Client: The target is an acyl-CoA thioesterase from Brevibacterium: MGEVYRTTPQLRWSDQDLNHHVNNAKIVTLLEEARIGWLIGGKASGALAQPKLVARLELDYRRPVQYGSELTIELTISHIGTTSFSVRGVGLQEGEVCFEAVDVLVVLDKATGRPTPLSAAGRAYLERYLDDGTAADGR

The starting design is a minibinder of 69 residues: GRIRRLRAVFPASDNTFFVVEAVRDLETGHTRLIVRLKVRDDGEPSLDDLPGFYAVEFFLEDFLDLIQQ

Folding the sequences together gives this model.
């Protein structure tokens, strides 16, 4: 099993919709901000310096996210390809799953803007967090 | 059980666009959102074509309001 990245984003009162829940469109932004801190910030120490784009997001809304409770976002890597990788995210409040997501990110060559292979350092960093479901058949 | 589906296309950049789908299970109230970034067939991608994260959120607010009514 790989490591799990956990973060607790600050929720803002102004992000509530008319039902006093965090706006569901904002969940997309919260997920991106969580990934940035993990994959681009000082935690990665430049291992994933290549530019990236989100090619696909799948997001399941299970429970409303409430302003008055702490939101925890847990991130793992669910797949590592040649030029892409998938990030699995789970948002929790008070032990209940509020949302689940999978993002596919493609790394790009800075000079051409085209997809390019992950660097060895980038792949090694992502592998620390890899949980692709193969653990059910062993280590 | 009844399923509501909504699909839309939103601009992302000069050469890219989002295809957005939502599926809501009316029995559970659960919603799945799918966002795909596409490159226009006649465009050449560049780093200047990377979509702004704000633009996705802006379009999604109205889109999600429609499926979740």
């Amino acid at each position: 099993m790989g490591e799990v990245y956990r973060t607790t984003p600050q929720l803002r009162w102004s992000d509530q919709d008319l039902n006093h829940h965090v706006n569901n469109a904002k969940i997309v932004t919260l997920l991106e901000e969580a990934r940035i801190g993990w994959l681009i910030g000082g935690k990665a120490s430049g291992a994933l310096a290549q530019p990236k784009l989100v090619a696909r997001l799948e997001l399941d809304y299970r429970r409303p996210v409430q302003y008055g409770s702490e939101l925890t976002i847990e991130l793992t890597i669910s797949h590592i390809g040649t030029t892409s990788f998938s990030v699995r995210g789970v948002g929790l409040q008070e032990g209940e799953v509020c949302f689940e997501a999978v993002d596919v990110l493609v790394v790009l060559d800075k000079a051409t803007g085209r997809p390019t292979p992950l660097s060895a350092a980038g792949r090694a960093y992502l592998e620390r967090y890899l949980d692709d479901g193969t653990a059910a058949d062993g280590r | 059980g009844r399923i509501r589906r909504l699909r839309a296309v939103f601009p992302a950049s000069d050469n890219t666009f989002f295809v957005v789908e939502a599926v809501r299970d009316l029995e559970t109230g659960h919603t799945r959102l799918i966002v795909r970034l596409k490159v226009r067939d006649d465009g050449e991608p560049s780093l200047d074509d990377l979509p702004g994260f704000y633009a996705v959120e802006f379009f999604l607010e109205d889109f999600l309001d429609l499926i979740q009514q």

Where does it sit?

Consultant: The structures and binding outcomes here all come from computer prediction, with nothing measured. The binder's third strand pairs with a target strand, its T31, L33, V35 and L37 making backbone hydrogen bonds to target Y61, L59, L57 and A55. The binder's helix lies over target N24, A25, V28 and E32, and near one end its L47 rests against target P51, L108, K110 and G113.

Client: What happens with V35T/L60N in the first step?

Consultant: Predicted binding is far weaker. Binder V35 lies against target L57, and the helix's L60 against target V28. Both mutations put polar groups at greasy contacts, a plausible cost, but the variant has no reliable pose to confirm it. The starting design stays.

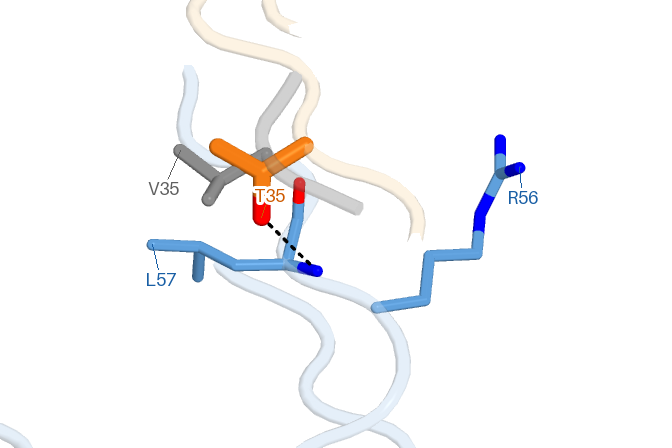
V35T beside target R56 and L57, with the old side chain gray, the new one orange and target residues blue. Throughout, dashed lines are the polar contacts of just the one model drawn; the description keeps to bonds found in a majority of the models.

Client: And L33N/R36S?

Consultant: It scores far below the start. On the binder's strand, L33 touches target L59 and Y61, while R36 leans on target R56. Polar asparagine and short serine probably cover those surfaces poorly, though the variant cannot be placed with confidence.

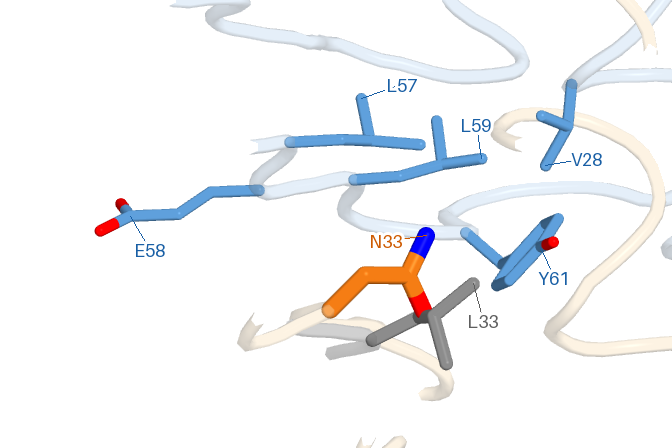
L33N laid onto the earlier pose, near target V28, L57, L59 and Y61.

Client: How does T31V/R36Y fare?

Consultant: Far below the start as well. Binder T31 sits against target Y61, and valine keeps its shape but lacks its hydroxyl. Tyrosine replaces the binder's arginine beside target R56 with a ring. With the new pose uncertain, the contacts offer no explanation.

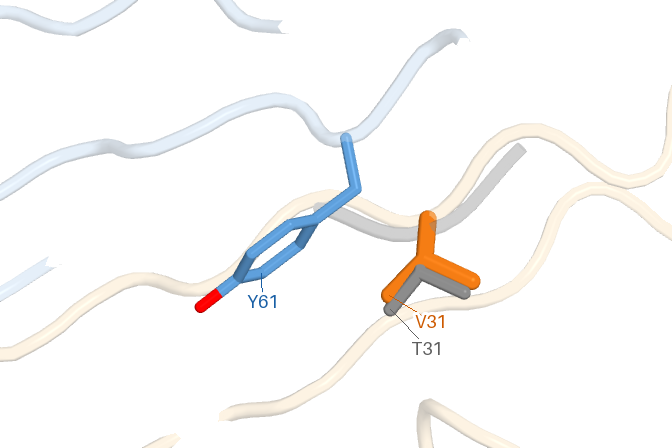
T31V beside target Y61.

Client: What about F53M/Y54R?

Consultant: Predicted binding is stronger, making this the best design so far. On the helix, F53 touched target V28 and E32; methionine reaches target V54 and L57 and has a backbone hydrogen bond to E32. Binder Y54 had no lasting contact, whereas arginine meets target T29 and forms salt bridges with E32 and E33. A positive charge should suit that acidic patch, but either mutation could supply the gain.

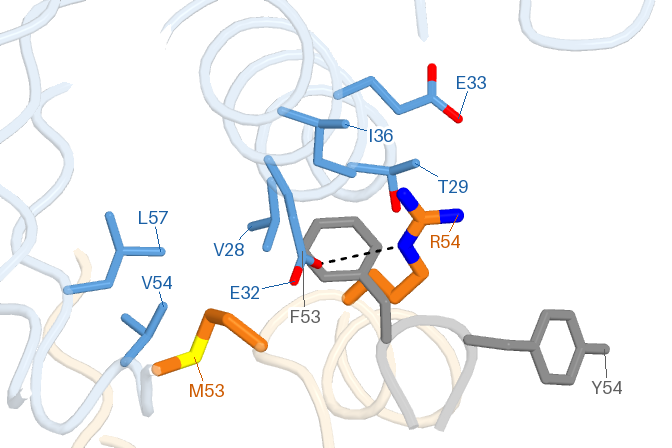
F53M/Y54R, with the old binder laid onto the new pose, near target V28, E32, E33, V54 and L57.

Client: With those carried forward, what does V35I/M53Y do?

Consultant: It scores above that design, and both mutations are kept. Binder V35 had retained only its backbone bond to target L57, and the larger isoleucine adds side-chain contact. Binder Y53 spans target V28, E32, V54 and L57 and hydrogen bonds to target D103. Tyrosine seems to suit a greasy site with a polar partner at its edge, although its share of the gain is unknown.

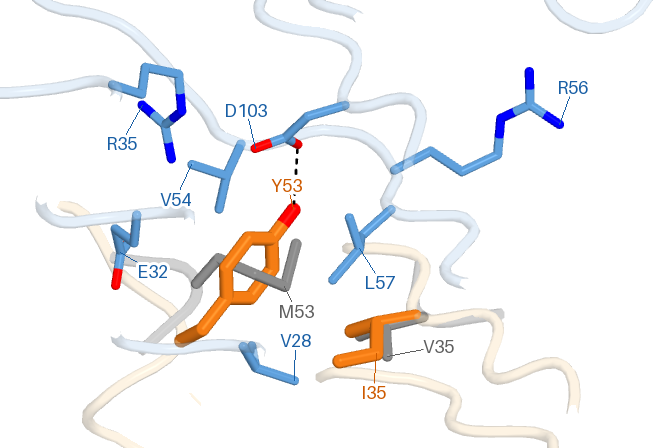
M53Y and V35I among target V28, E32, V54, L57 and D103.

Client: How about I35K/L50H?

Consultant: Predicted binding is much weaker. Binder K35 keeps the backbone bond to target L57 but loses the side-chain contact. On the helix, L50 touched target P51 and L108, while histidine finds no stable partner. Backbone pairing apparently needs hydrophobic contact around it.

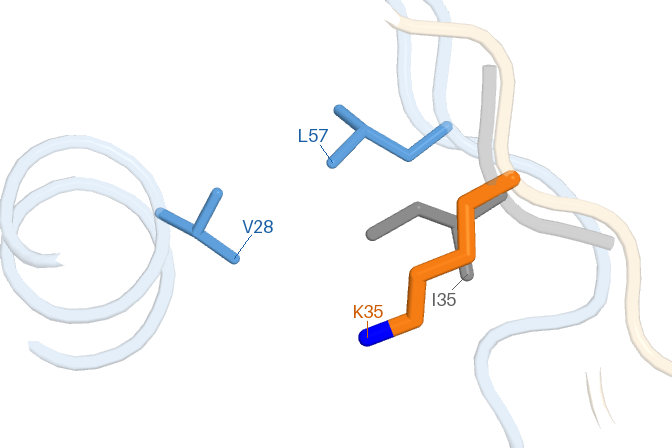
I35K near target V28 and L57.

Client: And R32Y/E57R?

Consultant: That step scores far below the best design so far. It removes salt bridges from binder R32 to target D60 and from binder E57 to target K26. Arginine might also repel that lysine, but no dependable pose emerges to show it.

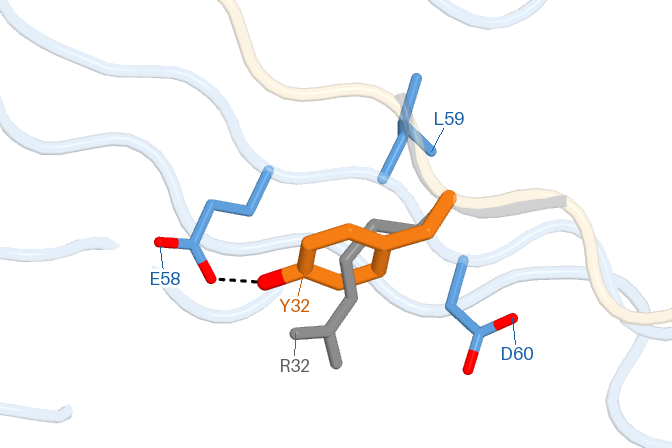
R32Y beside target E58, L59 and D60.

Client: What comes of L33W/I35T?

Consultant: Much weaker predicted binding, with the binder's placement unresolved. Tryptophan may be too bulky where binder L33 meets target L59 and Y61, and threonine offers target L57 less hydrophobic surface than isoleucine does.

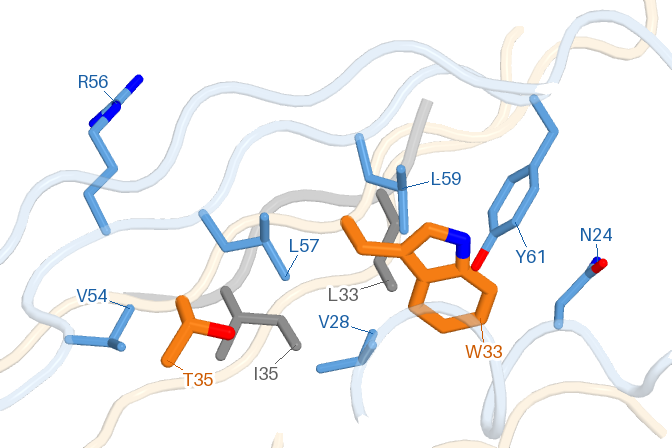
L33W/I35T near target V28, L57, L59 and Y61.

Client: Where does L33Y/E61H land?

Consultant: Far below the best design so far. Binder Y33 keeps its backbone bond and still touches target Y61, but no longer nestles against target L59. On the helix, E61 lay against target N23 and A25, whereas histidine only grazes A25. Both positions lose contact, so either may be responsible.

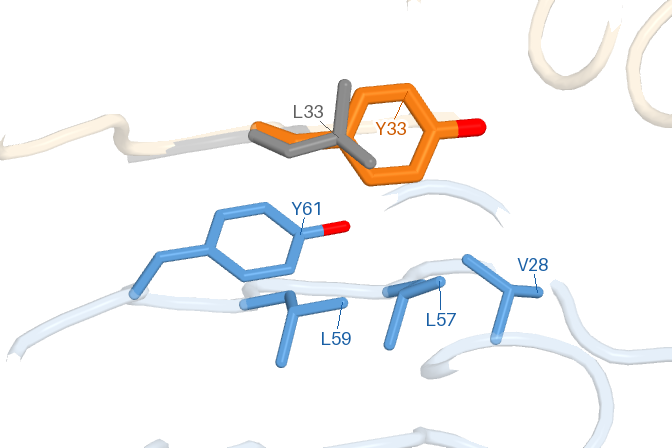
L33Y among target V28, L57, L59 and Y61.

Client: And L33V/E57F?

Consultant: Predicted binding is weaker. The shorter binder V33 holds the backbone bond and touches target Y61, but loses side-chain contact with target L59. Binder position 57 trades its salt bridge to target K26 for contact with target V28. That contact and others gained nearby seem not to repay the losses.

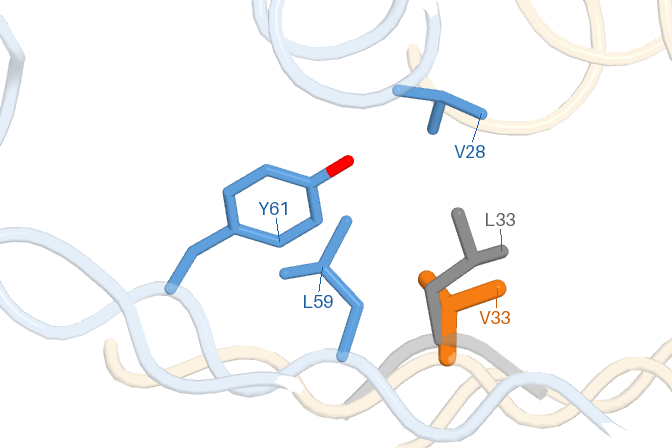
L33V near target V28, L59 and Y61.

Client: What does T31R/L37F give?

Consultant: It scores far below the best design so far. Binder R31 keeps threonine's contacts with target Y61. At the strand's other end, F37 retains target L53 and A55 but loses V54, and binder F18, P45 and L50 also shed contacts. Larger side chains may shift the fit, though these modest changes hardly explain so large a drop.

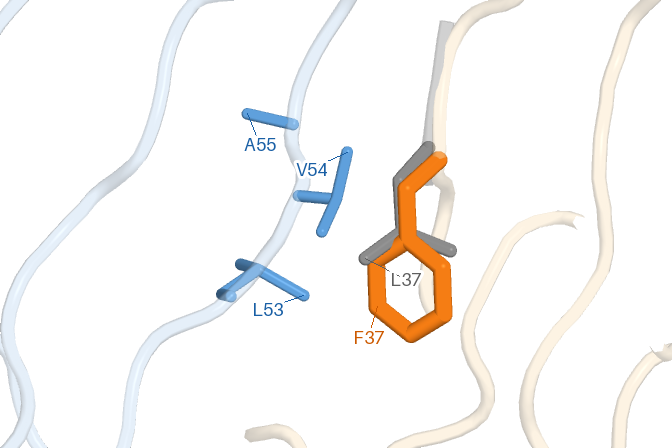
L37F beside target L53, V54 and A55.

Client: How does L33Y/Y53N do?

Consultant: Predicted binding is far weaker, and no trustworthy pose is found. Asparagine is probably too small and polar to replace binder Y53 across target V28, V54 and L57. However, L33Y lost its fit against target L59 earlier, so the blame cannot go to Y53N alone.

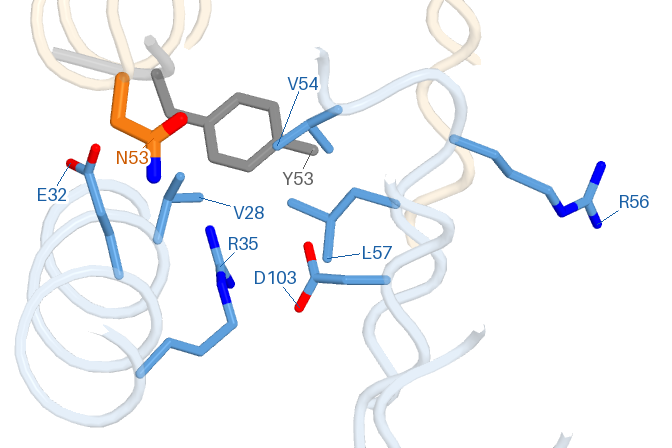
Y53N among target V28, E32, V54, L57 and D103.

Client: What about R32D/R54F?

Consultant: This falls far below the best design so far, without a settled pose. Aspartate replaces binder R32's salt bridge to target D60 with a negative charge that D60 and neighbouring E58 would likely repel. Binder R54 only brushes target E32 at this stage, and phenylalanine removes any charge attraction there.

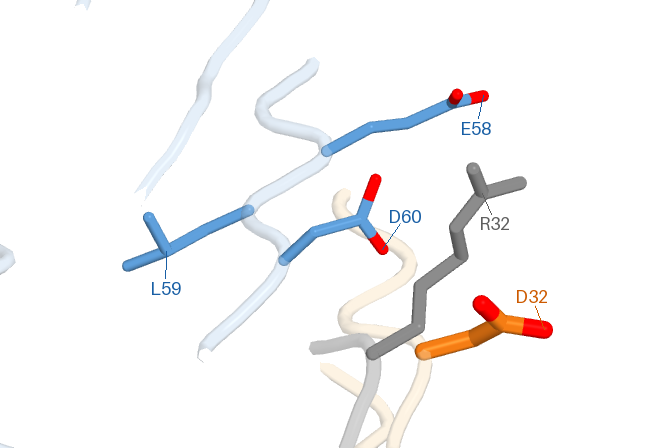
R32D laid onto the earlier pose, beside target E58, L59 and D60.

Client: And I34V/R40A?

Consultant: Predicted binding is stronger, and this becomes the best design so far. Binder V34 touches target E58 just as isoleucine did, and loop position 40 has no lasting contact before or after, so the mutated sites leave the gain unexplained. Elsewhere, binder R32, E44 and P45 gain contacts with target E58, P115 and V106 respectively, while some contacts with target L53 and V54 go. The binder may be settling a little differently.

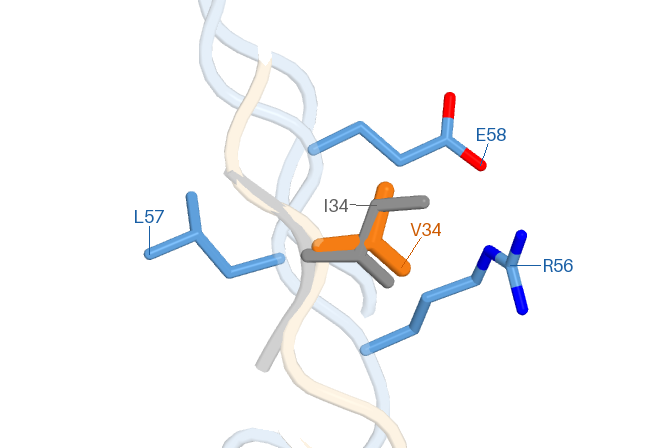
I34V beside target R56, L57 and E58.

Client: From that design, what does P51E/L64F change?

Consultant: It scores about level and is not kept. Binder position 51 stays clear of the target with either residue. Further along the helix, F64 keeps leucine's contacts with target N24 and A25 and adds target Y61. There appears to be room for a ring, but the pair brings no net benefit.

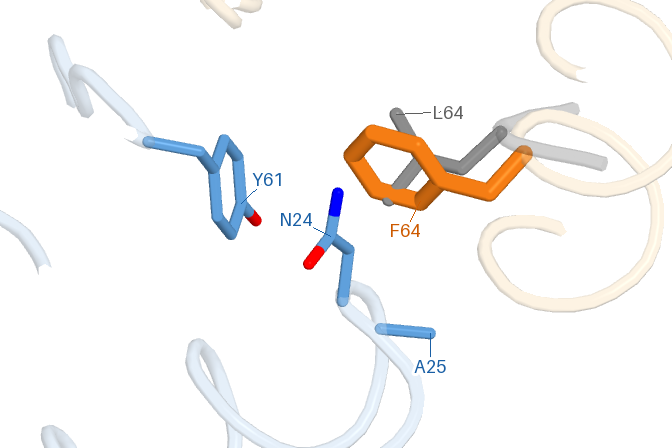
L64F near target N24, A25 and Y61.

Client: How about R32Q/E44D?

Consultant: Predicted binding is much weaker. Binder R32 forms salt bridges with target E58 and D60, while glutamine manages only a hydrogen bond to D60. In the binder's loop, E44 pairs with target R114 and touches P115; the shorter aspartate loses both. That suggests charge matters at the first position and reach at the second.

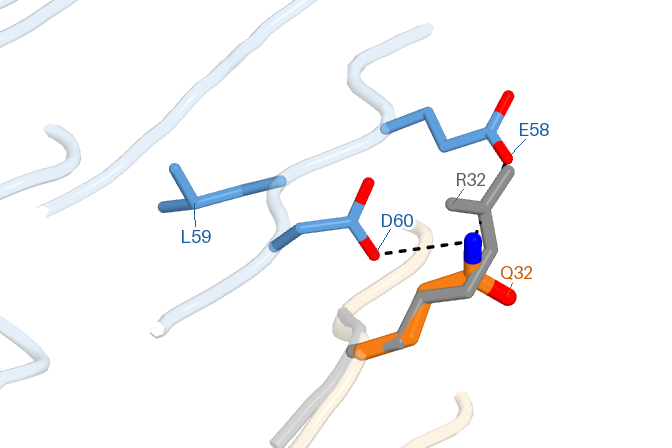
R32Q beside target E58, L59 and D60.

Client: What is the result for L33I/L50V?

Consultant: It scores far below the best design so far. Binder L33 now shows only its backbone bond, and isoleucine actually adds contact with target L59 and Y61. Binder V50 touches target L53 as leucine did. Neither explains the drop, which may instead reflect binder E44, P45 and L47 losing interactions with target P115, V106 and G113.

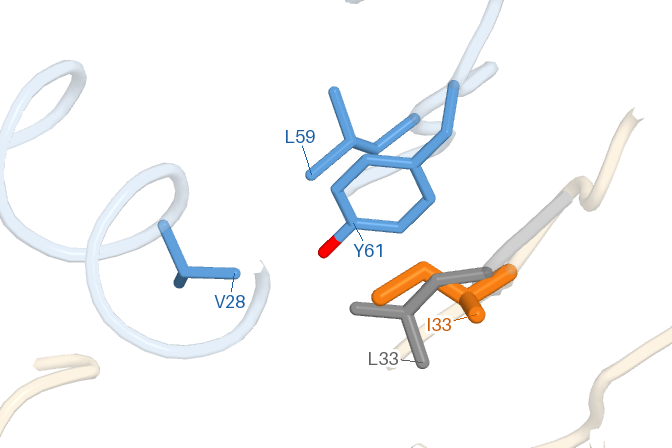
L33I near target V28, L59 and Y61.

Client: And D49I/E61D?

Consultant: Predicted binding is weaker. Binder D49 rests against target L53, a contact isoleucine fails to hold despite being greasier. Binder E61 hydrogen bonds to target N23, while aspartate only skims N23 and A25, probably because it is a carbon shorter.

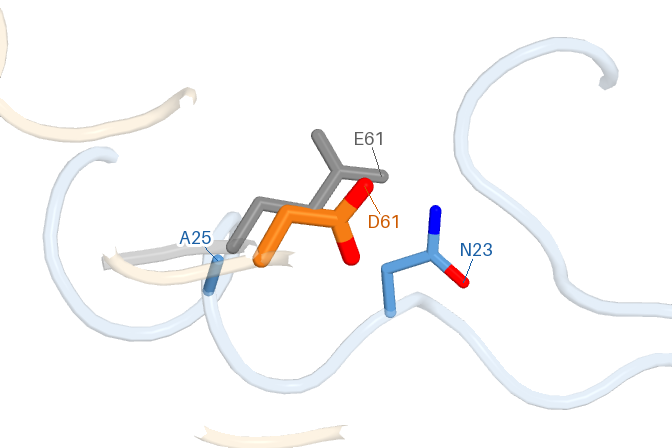
E61D beside target N23 and A25.

Client: What happens with L33A/P45A?

Consultant: It scores far below the best design so far, and its pose is uncertain. Binder L33 pairs with target L59, and the loop's P45 touches target V106. Alanine could still make the backbone bond, so lost bulk at 33 or a floppier loop at 45 is a likelier cause.

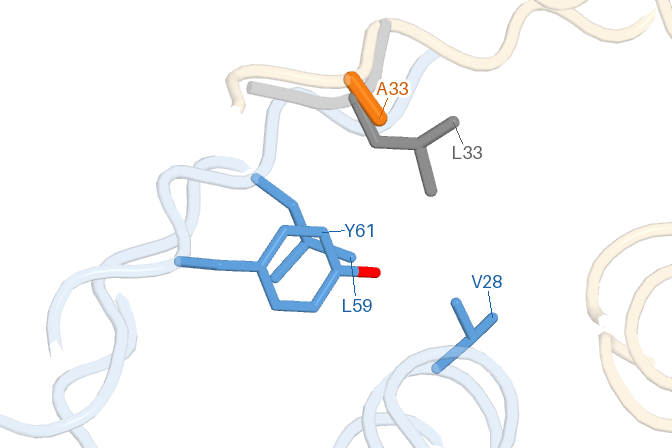
L33A near target V28, L59 and Y61.

Client: Which design comes out best overall?

Consultant: The one carrying I34V/V35I/R40A/F53Y/Y54R, which scores far above the start and has a confidently predicted interface: GRIRRLRAVFPASDNTFFVVEAVRDLETGHTRLVIRLKVADDGEPSLDDLPGYRAVEFFLEDFLDLIQQ

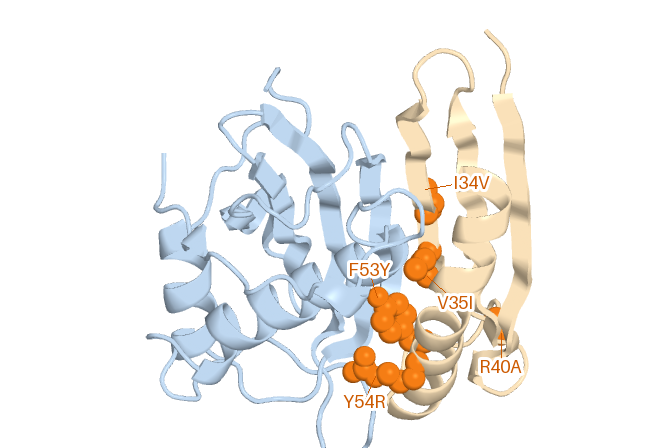
The whole final complex, with the target pale blue, the binder pale orange and side chains that differ from the start as orange spheres.

Client: So what does this target want from a binder?

Consultant: The predictions favor a strand paired through binder positions 31, 33, 35 and 37, with leucine at 33 and a hydrophobic residue such as isoleucine at 35 against target L57. They favor arginine at binder 32 for target E58 and D60, and at binder 54 for target E32. Tyrosine is the preferred residue at binder 53, although in the final model it retains only its contact with target V54.

Along the helix, binder leucines 47, 50, 60 and 64 supply hydrophobic contact. The full length of glutamate appears useful at binder 44 and 61, reaching target R114 and N23.

The predictions argue against polar residues at the hydrophobic contacts, removing binder R32's charge, and shortening those glutamates. Every step replacing binder L33 scores lower, whether the substitute is larger, smaller or similar. Because the mutations all come in pairs, each preference for a single position remains an inference.